Target, teleost homeodomain-only protein: MSANGNAALGVRLTEDQVKVLEENFTKVSKHPDETTLMLIAAECGLSEEQTAVWFRMRNAQWRKAEGLPAELGSVKD

Starting nanobody: QVQLVESGGGLVQSGDSLRLSCTASGRDFSILGMGWYRQAPGKRRELVADIGVLGGTNYADSVKGRFTISRDNTKDTVYLQMNSLKPEDTAVYYCNANDILTAKEYWGKGTQVTVSS

The two are predicted to dock like this:
Amino acid sequence: MSANGNAALGVRLTEDQVKVLEENFTKVSKHPDETTLMLIAAECGLSEEQTAVWFRMRNAQWRKAEGLPAELGSVKD
Amino acid sequence: QVQLVESGGGLVQSGDSLRLSCTASGRDFSILGMGWYRQAPGKRRELVADIGVLGGTNYADSVKGRFTISRDNTKDTVYLQMNSLKPEDTAVYYCNANDILTAKEYWGKGTQVTVSS
Repeated sequence: MSANGNAALGVRLTEDQVKVLEENFTKVSKHPDETTLMLIAAECGLSEEQTAVWFRMRNAQWRKAEGLPAELGSVKD
Repeated sequence: QVQLVESGGGLVQSGDSLRLSCTASGRDFSILGMGWYRQAPGKRRELVADIGVLGGTNYADSVKGRFTISRDNTKDTVYLQMNSLKPEDTAVYYCNANDILTAKEYWGKGTQVTVSS
């Protein structure tokens, strides 16, 4: 019931789920391939679709932040 | 932090309709899962409807077919269209937001809906 992925995905995640997702985003890949997505999803107790949505949204946030900060490399202002 | 402001509550007759609105500020609305909960006197707060970041919806069985949740990301607003209202729908209705990237949850102060027979 709460594992009904598509209808319920975009409402909430637990802190533990977010921790796993964020660690993978920062330490493994910002663009996980299908196999990696399935592994992350299994670890979080999410569907592959839910996991992909999270990464899509996290990447959008990261790209927006990279346009603003004085960070190393070519994204400096 | 996210601030949530509800509006649209009031006193109506059985069979009437109302539309509740909740406007969010302080964070990118597109990453918020939004929902409506209600609490009647002497009862626990219960989910009425929610809508995910991609628009997927869920409804409590007691409101299916009568209530519709929707969102307008250009206005940072979630709506609850309540049709065919019944006295048992009488409650304080609360807006709820969940940041899908941080797992943080936010609540509005609520708006009273009263349905008289």

The site spans the target's N-terminal loop, around Val11 and Arg12, and nearby helical surfaces, including Val53 to Lys64. Numbering is sequential along each chain, not by an antibody scheme. Nothing is measured in a lab: structures and outcomes alike are computer predictions. Every edit is to the nanobody, and the working design is the best version so far.

## Candidate 1

What's the verdict on glycine 52 to phenylalanine with leucine 101 to tyrosine?

Unfavourable, with much weaker predicted binding and no reliable pose. Gly52 in CDR2 grazes target Gly10 and Val11, while Leu101 in CDR3 rests against target Trp54, Met57, Arg58 and Gln61. Either new ring might crowd its site.

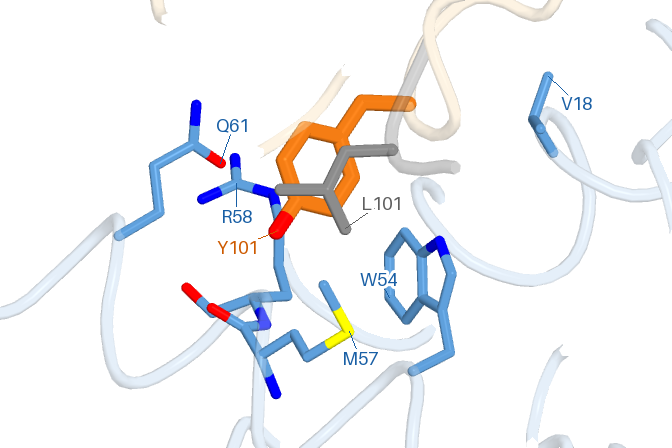
Leucine 101 to tyrosine near target Trp54, Met57, Arg58 and Gln61, with the old side chain gray, the new orange and the target blue. In every panel, a dashed line is a polar contact in that particular model; only those that persist from model to model count as bonds in the text.

## Candidate 2

Does valine 53 to arginine make a tighter or looser binder than the working design?

Far looser, by prediction. This CDR2 valine only brushes target Gly10, and the variant cannot be placed confidently. A long cation may suit a site bearing several arginines poorly.

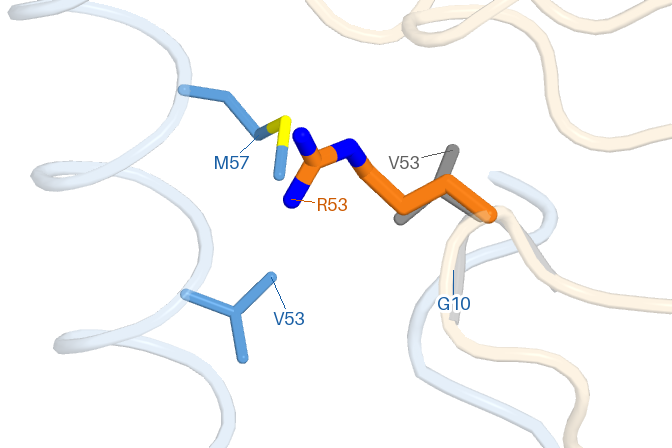
Valine 53 to arginine, overlaid on the earlier pose, near target Gly10, Val53 and Met57.

## Candidate 3

Does glycine 33 to alanine retain, exceed or fall short of the working design's binding?

It falls short in the model. Both residues at this CDR1 position skim target Val11, and binder Ala103 gains contact with target Thr14. These contacts do not explain the decline.

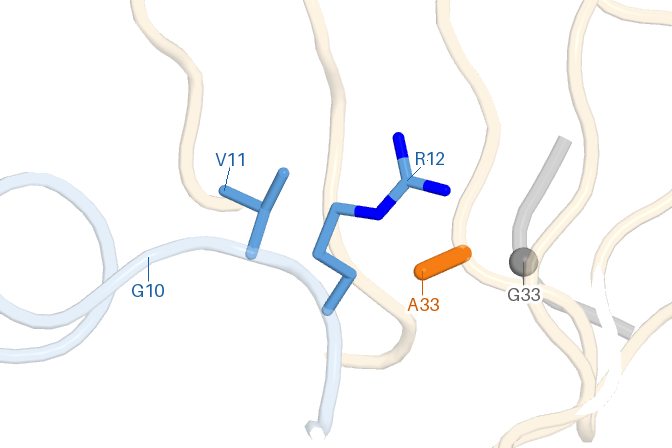
Glycine 33 to alanine beside target Gly10, Val11 and Arg12.

## Candidate 4

How does leucine 101 to glycine fare?

Unfavourably: predicted binding drops sharply, and no dependable pose emerges. Glycine has no side chain to lay against target Trp54, Met57, Arg58 and Gln61, so leucine probably serves as a hydrophobic anchor.

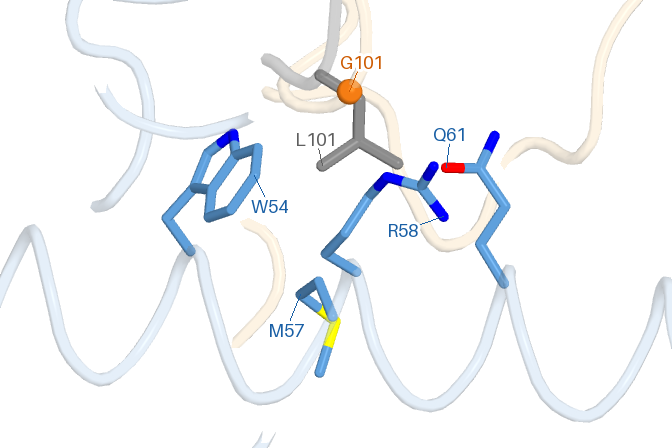
Leucine 101 to glycine facing target Trp54, Met57, Arg58 and Gln61.

## Candidate 5

Is the glycine 52 to leucine variant tighter or looser?

Much looser, the model predicts, with its placement uncertain. Phenylalanine here also accompanied a large loss, suggesting little room beside target Gly10 and Val11, or a backbone shape that needs glycine.

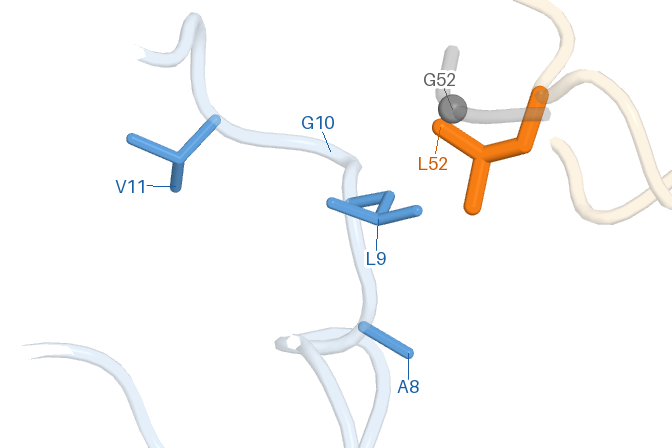
Glycine 52 to leucine along target Ala8 to Val11.

## Candidate 6

Does threonine 102 to proline match, beat or trail the working design?

It trails far behind in predicted binding and has no convincing pose. Thr102 makes only glancing contact with target Val18, so the likelier cause is proline constraining CDR3 next to binder Leu101.

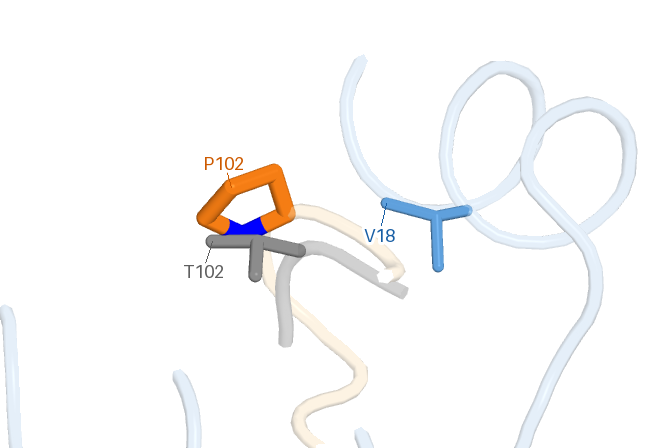
Threonine 102 to proline, overlaid on the earlier pose, near target Val18.

## Candidate 7

What's the verdict on glycine 35 to tyrosine with asparagine 98 to glutamine?

Favourable: predicted binding improves. Gly35 in CDR1 has no lasting contact, whereas tyrosine lies against target Arg12 and hydrogen-bonds to its backbone. In CDR3, Asn98 touches target Val11 and Arg12, hydrogen-bonding to the latter. The longer glutamine contacts Arg12 and Leu13 and bonds to the Leu13 backbone.

An extended loop exposes backbone groups, which may suit both polar side chains. The credit cannot be divided, and both edits enter the working design.

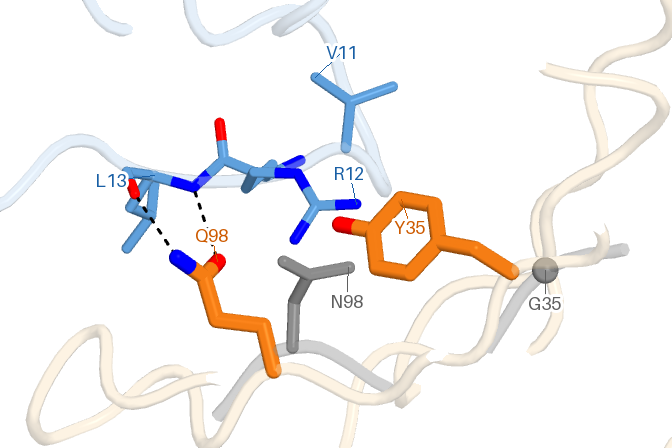
Glycine 35 to tyrosine and asparagine 98 to glutamine beside target Val11, Arg12 and Leu13.

## Candidate 8

Do arginine 27 to tyrosine and glutamine 98 to tyrosine together tighten or loosen binding?

They loosen predicted binding greatly, leaving no trustworthy pose. Arg27 in CDR1 has no stable target contact. A rigid ring at 98 may be unable to reproduce glutamine's bond to the target Leu13 backbone, though either edit could be responsible.

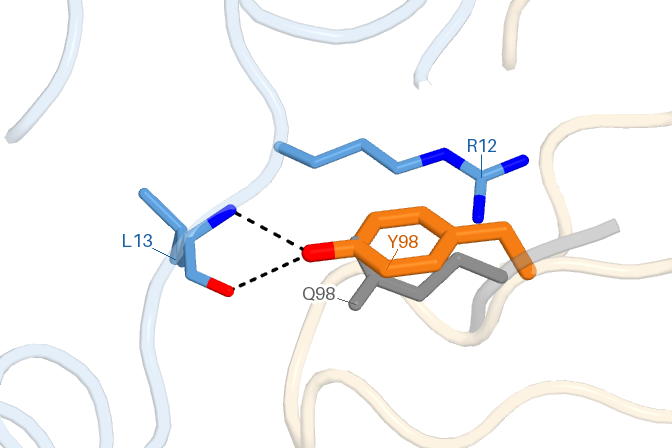
Glutamine 98 to tyrosine near target Arg12 and Leu13.

## Candidate 9

Does tyrosine 35 to leucine retain, exceed or fall short of the working design's binding?

It falls far short in the prediction. Leucine hardly reaches target Arg12 and cannot make tyrosine's hydrogen bond. The pose shifts: binder Tyr37 and Asn96 lose their bonds to Arg12, and Ala103 leaves target Val18. Tyrosine's ring and hydroxyl appear to steady this whole network.

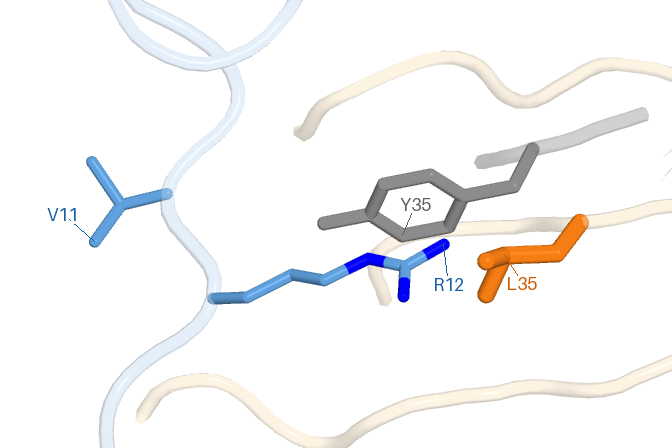
Tyrosine 35 to leucine beside target Val11 and Arg12.

## Candidate 10

What's the verdict on asparagine 96 to aspartate with isoleucine 100 to aspartate?

Unfavourable, with far weaker computed binding and an unresolved pose. In CDR3, Asn96 hydrogen-bonds to target Arg12, while Ile100 touches target Met57 and makes a backbone hydrogen bond with Trp54. Aspartate could pair with arginine, but burying a charge at 100 may be costly. Neither edit is tested alone.

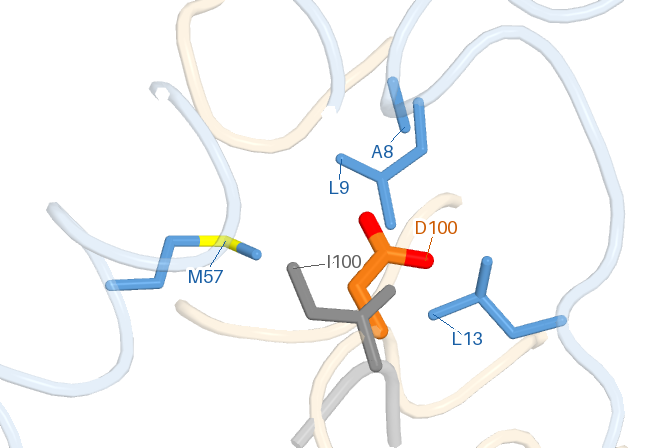
Isoleucine 100 to aspartate among target Ala8, Leu9, Leu13 and Met57.

## Candidate 11

Is the leucine 101 to valine variant tighter or looser?

Looser, as modelled. Of leucine's partners on the target, valine keeps Arg58 but loses Trp54, Met57 and Gln61, and a new salt bridge from binder Asp28 to target Lys64 does not compensate. Taken with the glycine and tyrosine variants, this suggests that leucine's size and shape fit the patch.

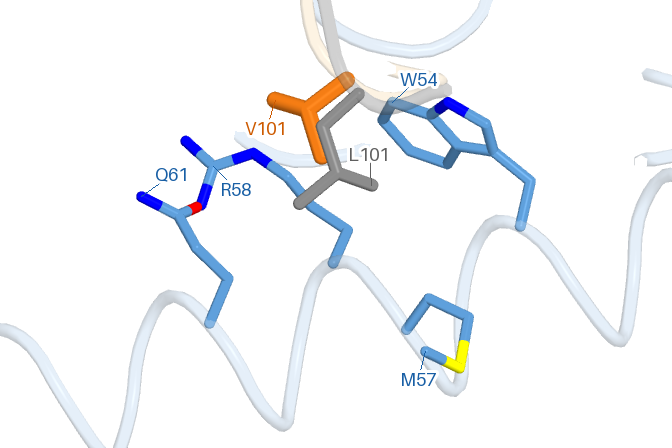
Leucine 101 to valine facing target Trp54, Met57, Arg58 and Gln61.

## Candidate 12

Does isoleucine 31 to tyrosine with leucine 54 to glutamate match, beat or trail the working design?

It beats it in predicted binding. Ile31 in CDR1 grazes target Gln61, whereas tyrosine settles against it and hydrogen-bonds to its backbone. Glu54 in CDR2 keeps leucine's contact with target Val53 and adds a salt bridge to target Arg56.

Binder Asp28 also pairs with target Lys64 and Ile100 reaches target Leu9, although Tyr35 loses its bond to the Arg12 backbone. Polar partners plausibly suit this basic helix. Both edits are carried forward, their separate shares unknown.

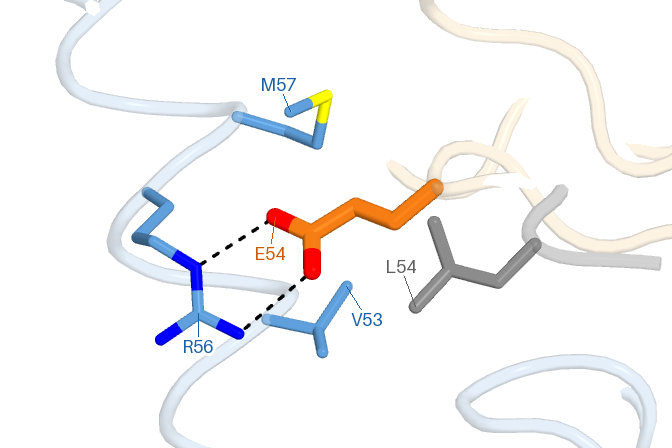
Leucine 54 to glutamate beside target Val53, Arg56 and Met57.

## Candidate 13

How does asparagine 96 to tyrosine fare?

Unfavourably, with weaker predicted binding. Tyrosine keeps the hydrogen bond to target Arg12 and adds packing there, and binder Gln98 gains contact with target Leu13. However, binder Glu105 no longer rests against Arg12, and Ile100 leaves target Leu9. The ring may displace its neighbours.

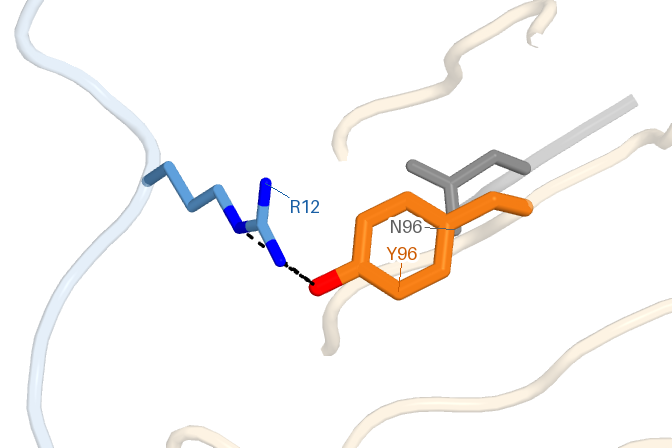
Asparagine 96 to tyrosine beside target Arg12.

## Candidate 14

Does isoleucine 100 to alanine make a tighter or looser binder?

Looser, by prediction. Alanine still touches target Leu9 and Met57 and keeps the backbone hydrogen bond with Trp54. The partners are unchanged, so the loss may reflect less hydrophobic surface being buried.

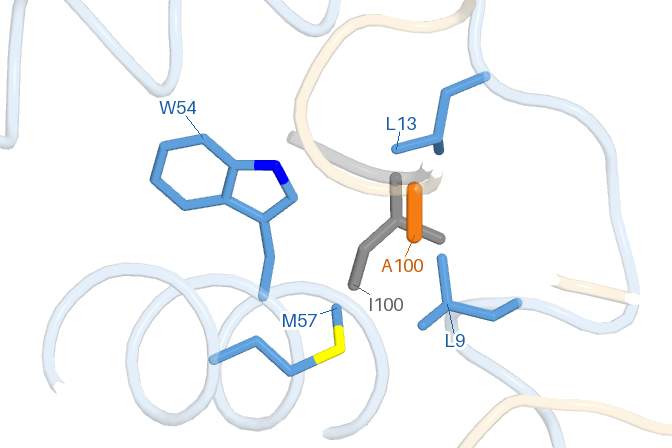
Isoleucine 100 to alanine among target Leu9, Leu13, Trp54 and Met57.

## Candidate 15

Does glycine 56 to arginine with isoleucine 100 to valine retain, exceed or fall short of the working design's binding?

It falls short in the model. In CDR2, Gly56 skims target Ala7, and arginine adds only a brush with Asn6. Val100 keeps target Trp54 and Met57 but loses Leu9. Binder Tyr35 loses its packing and backbone bond at target Gly10, while Arg27 gains a hydrogen bond to target Gln61. A smaller residue at 100 again accompanies a decline, though the new arginine may contribute.

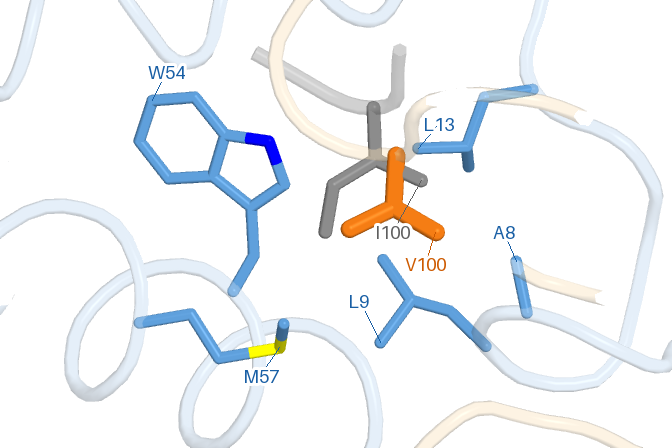
Isoleucine 100 to valine among target Ala8, Leu9, Leu13, Trp54 and Met57.

## Candidate 16

What's the verdict on alanine 103 to glycine?

Unfavourable: computed binding weakens. This CDR3 alanine nestles against target Glu15 and Val18, while glycine only grazes Val18. Binder Tyr35 regains its bond to the target Arg12 backbone, but the lost methyl group, or added loop flexibility, seems to matter more.

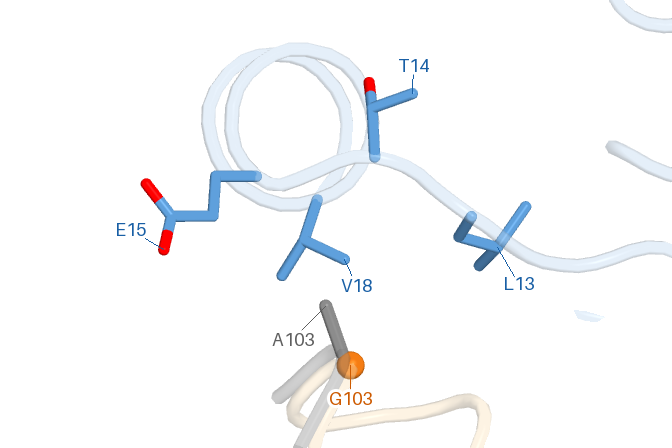
Alanine 103 to glycine near target Leu13, Thr14, Glu15 and Val18.

## Candidate 17

On the present working design, does glycine 33 to alanine tighten or loosen binding?

It tightens predicted binding and is kept. Neither residue holds a steady target contact, but the pose shifts. Binder Tyr35 moves its hydrogen bond from the backbone of target Gly10 to that of Val11. Binder Leu47 meets target Leu9 as Ile100 leaves it, and Asn58 meets target Ala8.

The same edit lowers predicted binding in candidate 3, so its effect is probably indirect and dependent on the edits adopted since.

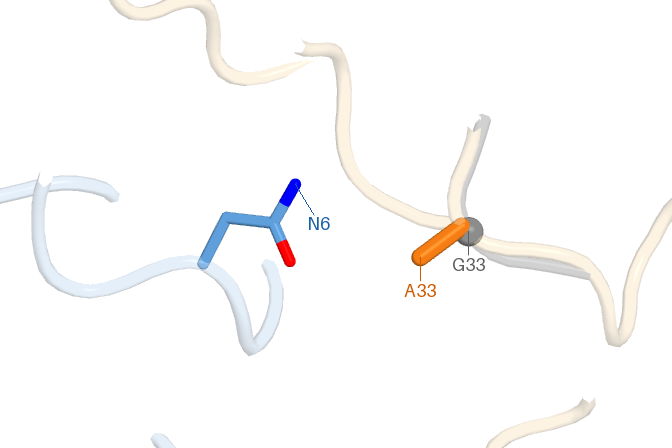
Glycine 33 to alanine, shown with target Asn6.

## What the predictions favor

Candidate 17 is the best overall, with a confidently modelled interface and predicted binding far above the start. It carries Tyr31, Ala33, Tyr35, Glu54 and Gln98.

Final sequence: QVQLVESGGGLVQSGDSLRLSCTASGRDFSYLAMYWYRQAPGKRRELVADIGVEGGTNYADSVKGRFTISRDNTKDTVYLQMNSLKPEDTAVYYCNAQDILTAKEYWGKGTQVTVSS

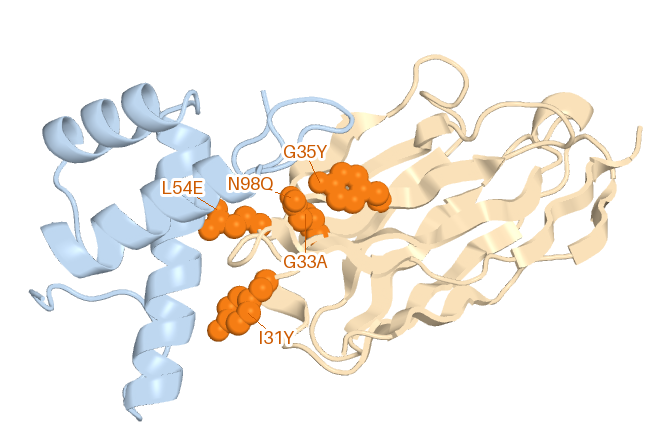
The final complex, with the target pale blue, the binder pale orange and side chains that differ from the start as orange spheres.

Along the target's loop, the predictions favor surrounding Arg12 with a ring, hydrogen-bonding groups and an acid, supplied by binder Tyr35, Tyr37, Asn96, Gln98 and Glu105. Tyr35 and Gln98 also bond to the loop's backbone.

On the helices, they favor hydrophobic binder Ile100 and Leu101 against target Trp54 and Met57, and Ala103 against target Glu15 and Val18. At the edges, binder Glu54 and Asp28 pair with target Arg56 and Lys64, and Tyr31 meets target Gln61, although none of these three is tested alone.

They disfavor trimming binder positions 100, 101 or 103, adding bulk at 52 or 96, and placing leucine at 35, arginine at 53 or proline at 102. Alanine at 33 is favored only with the other adopted edits in place.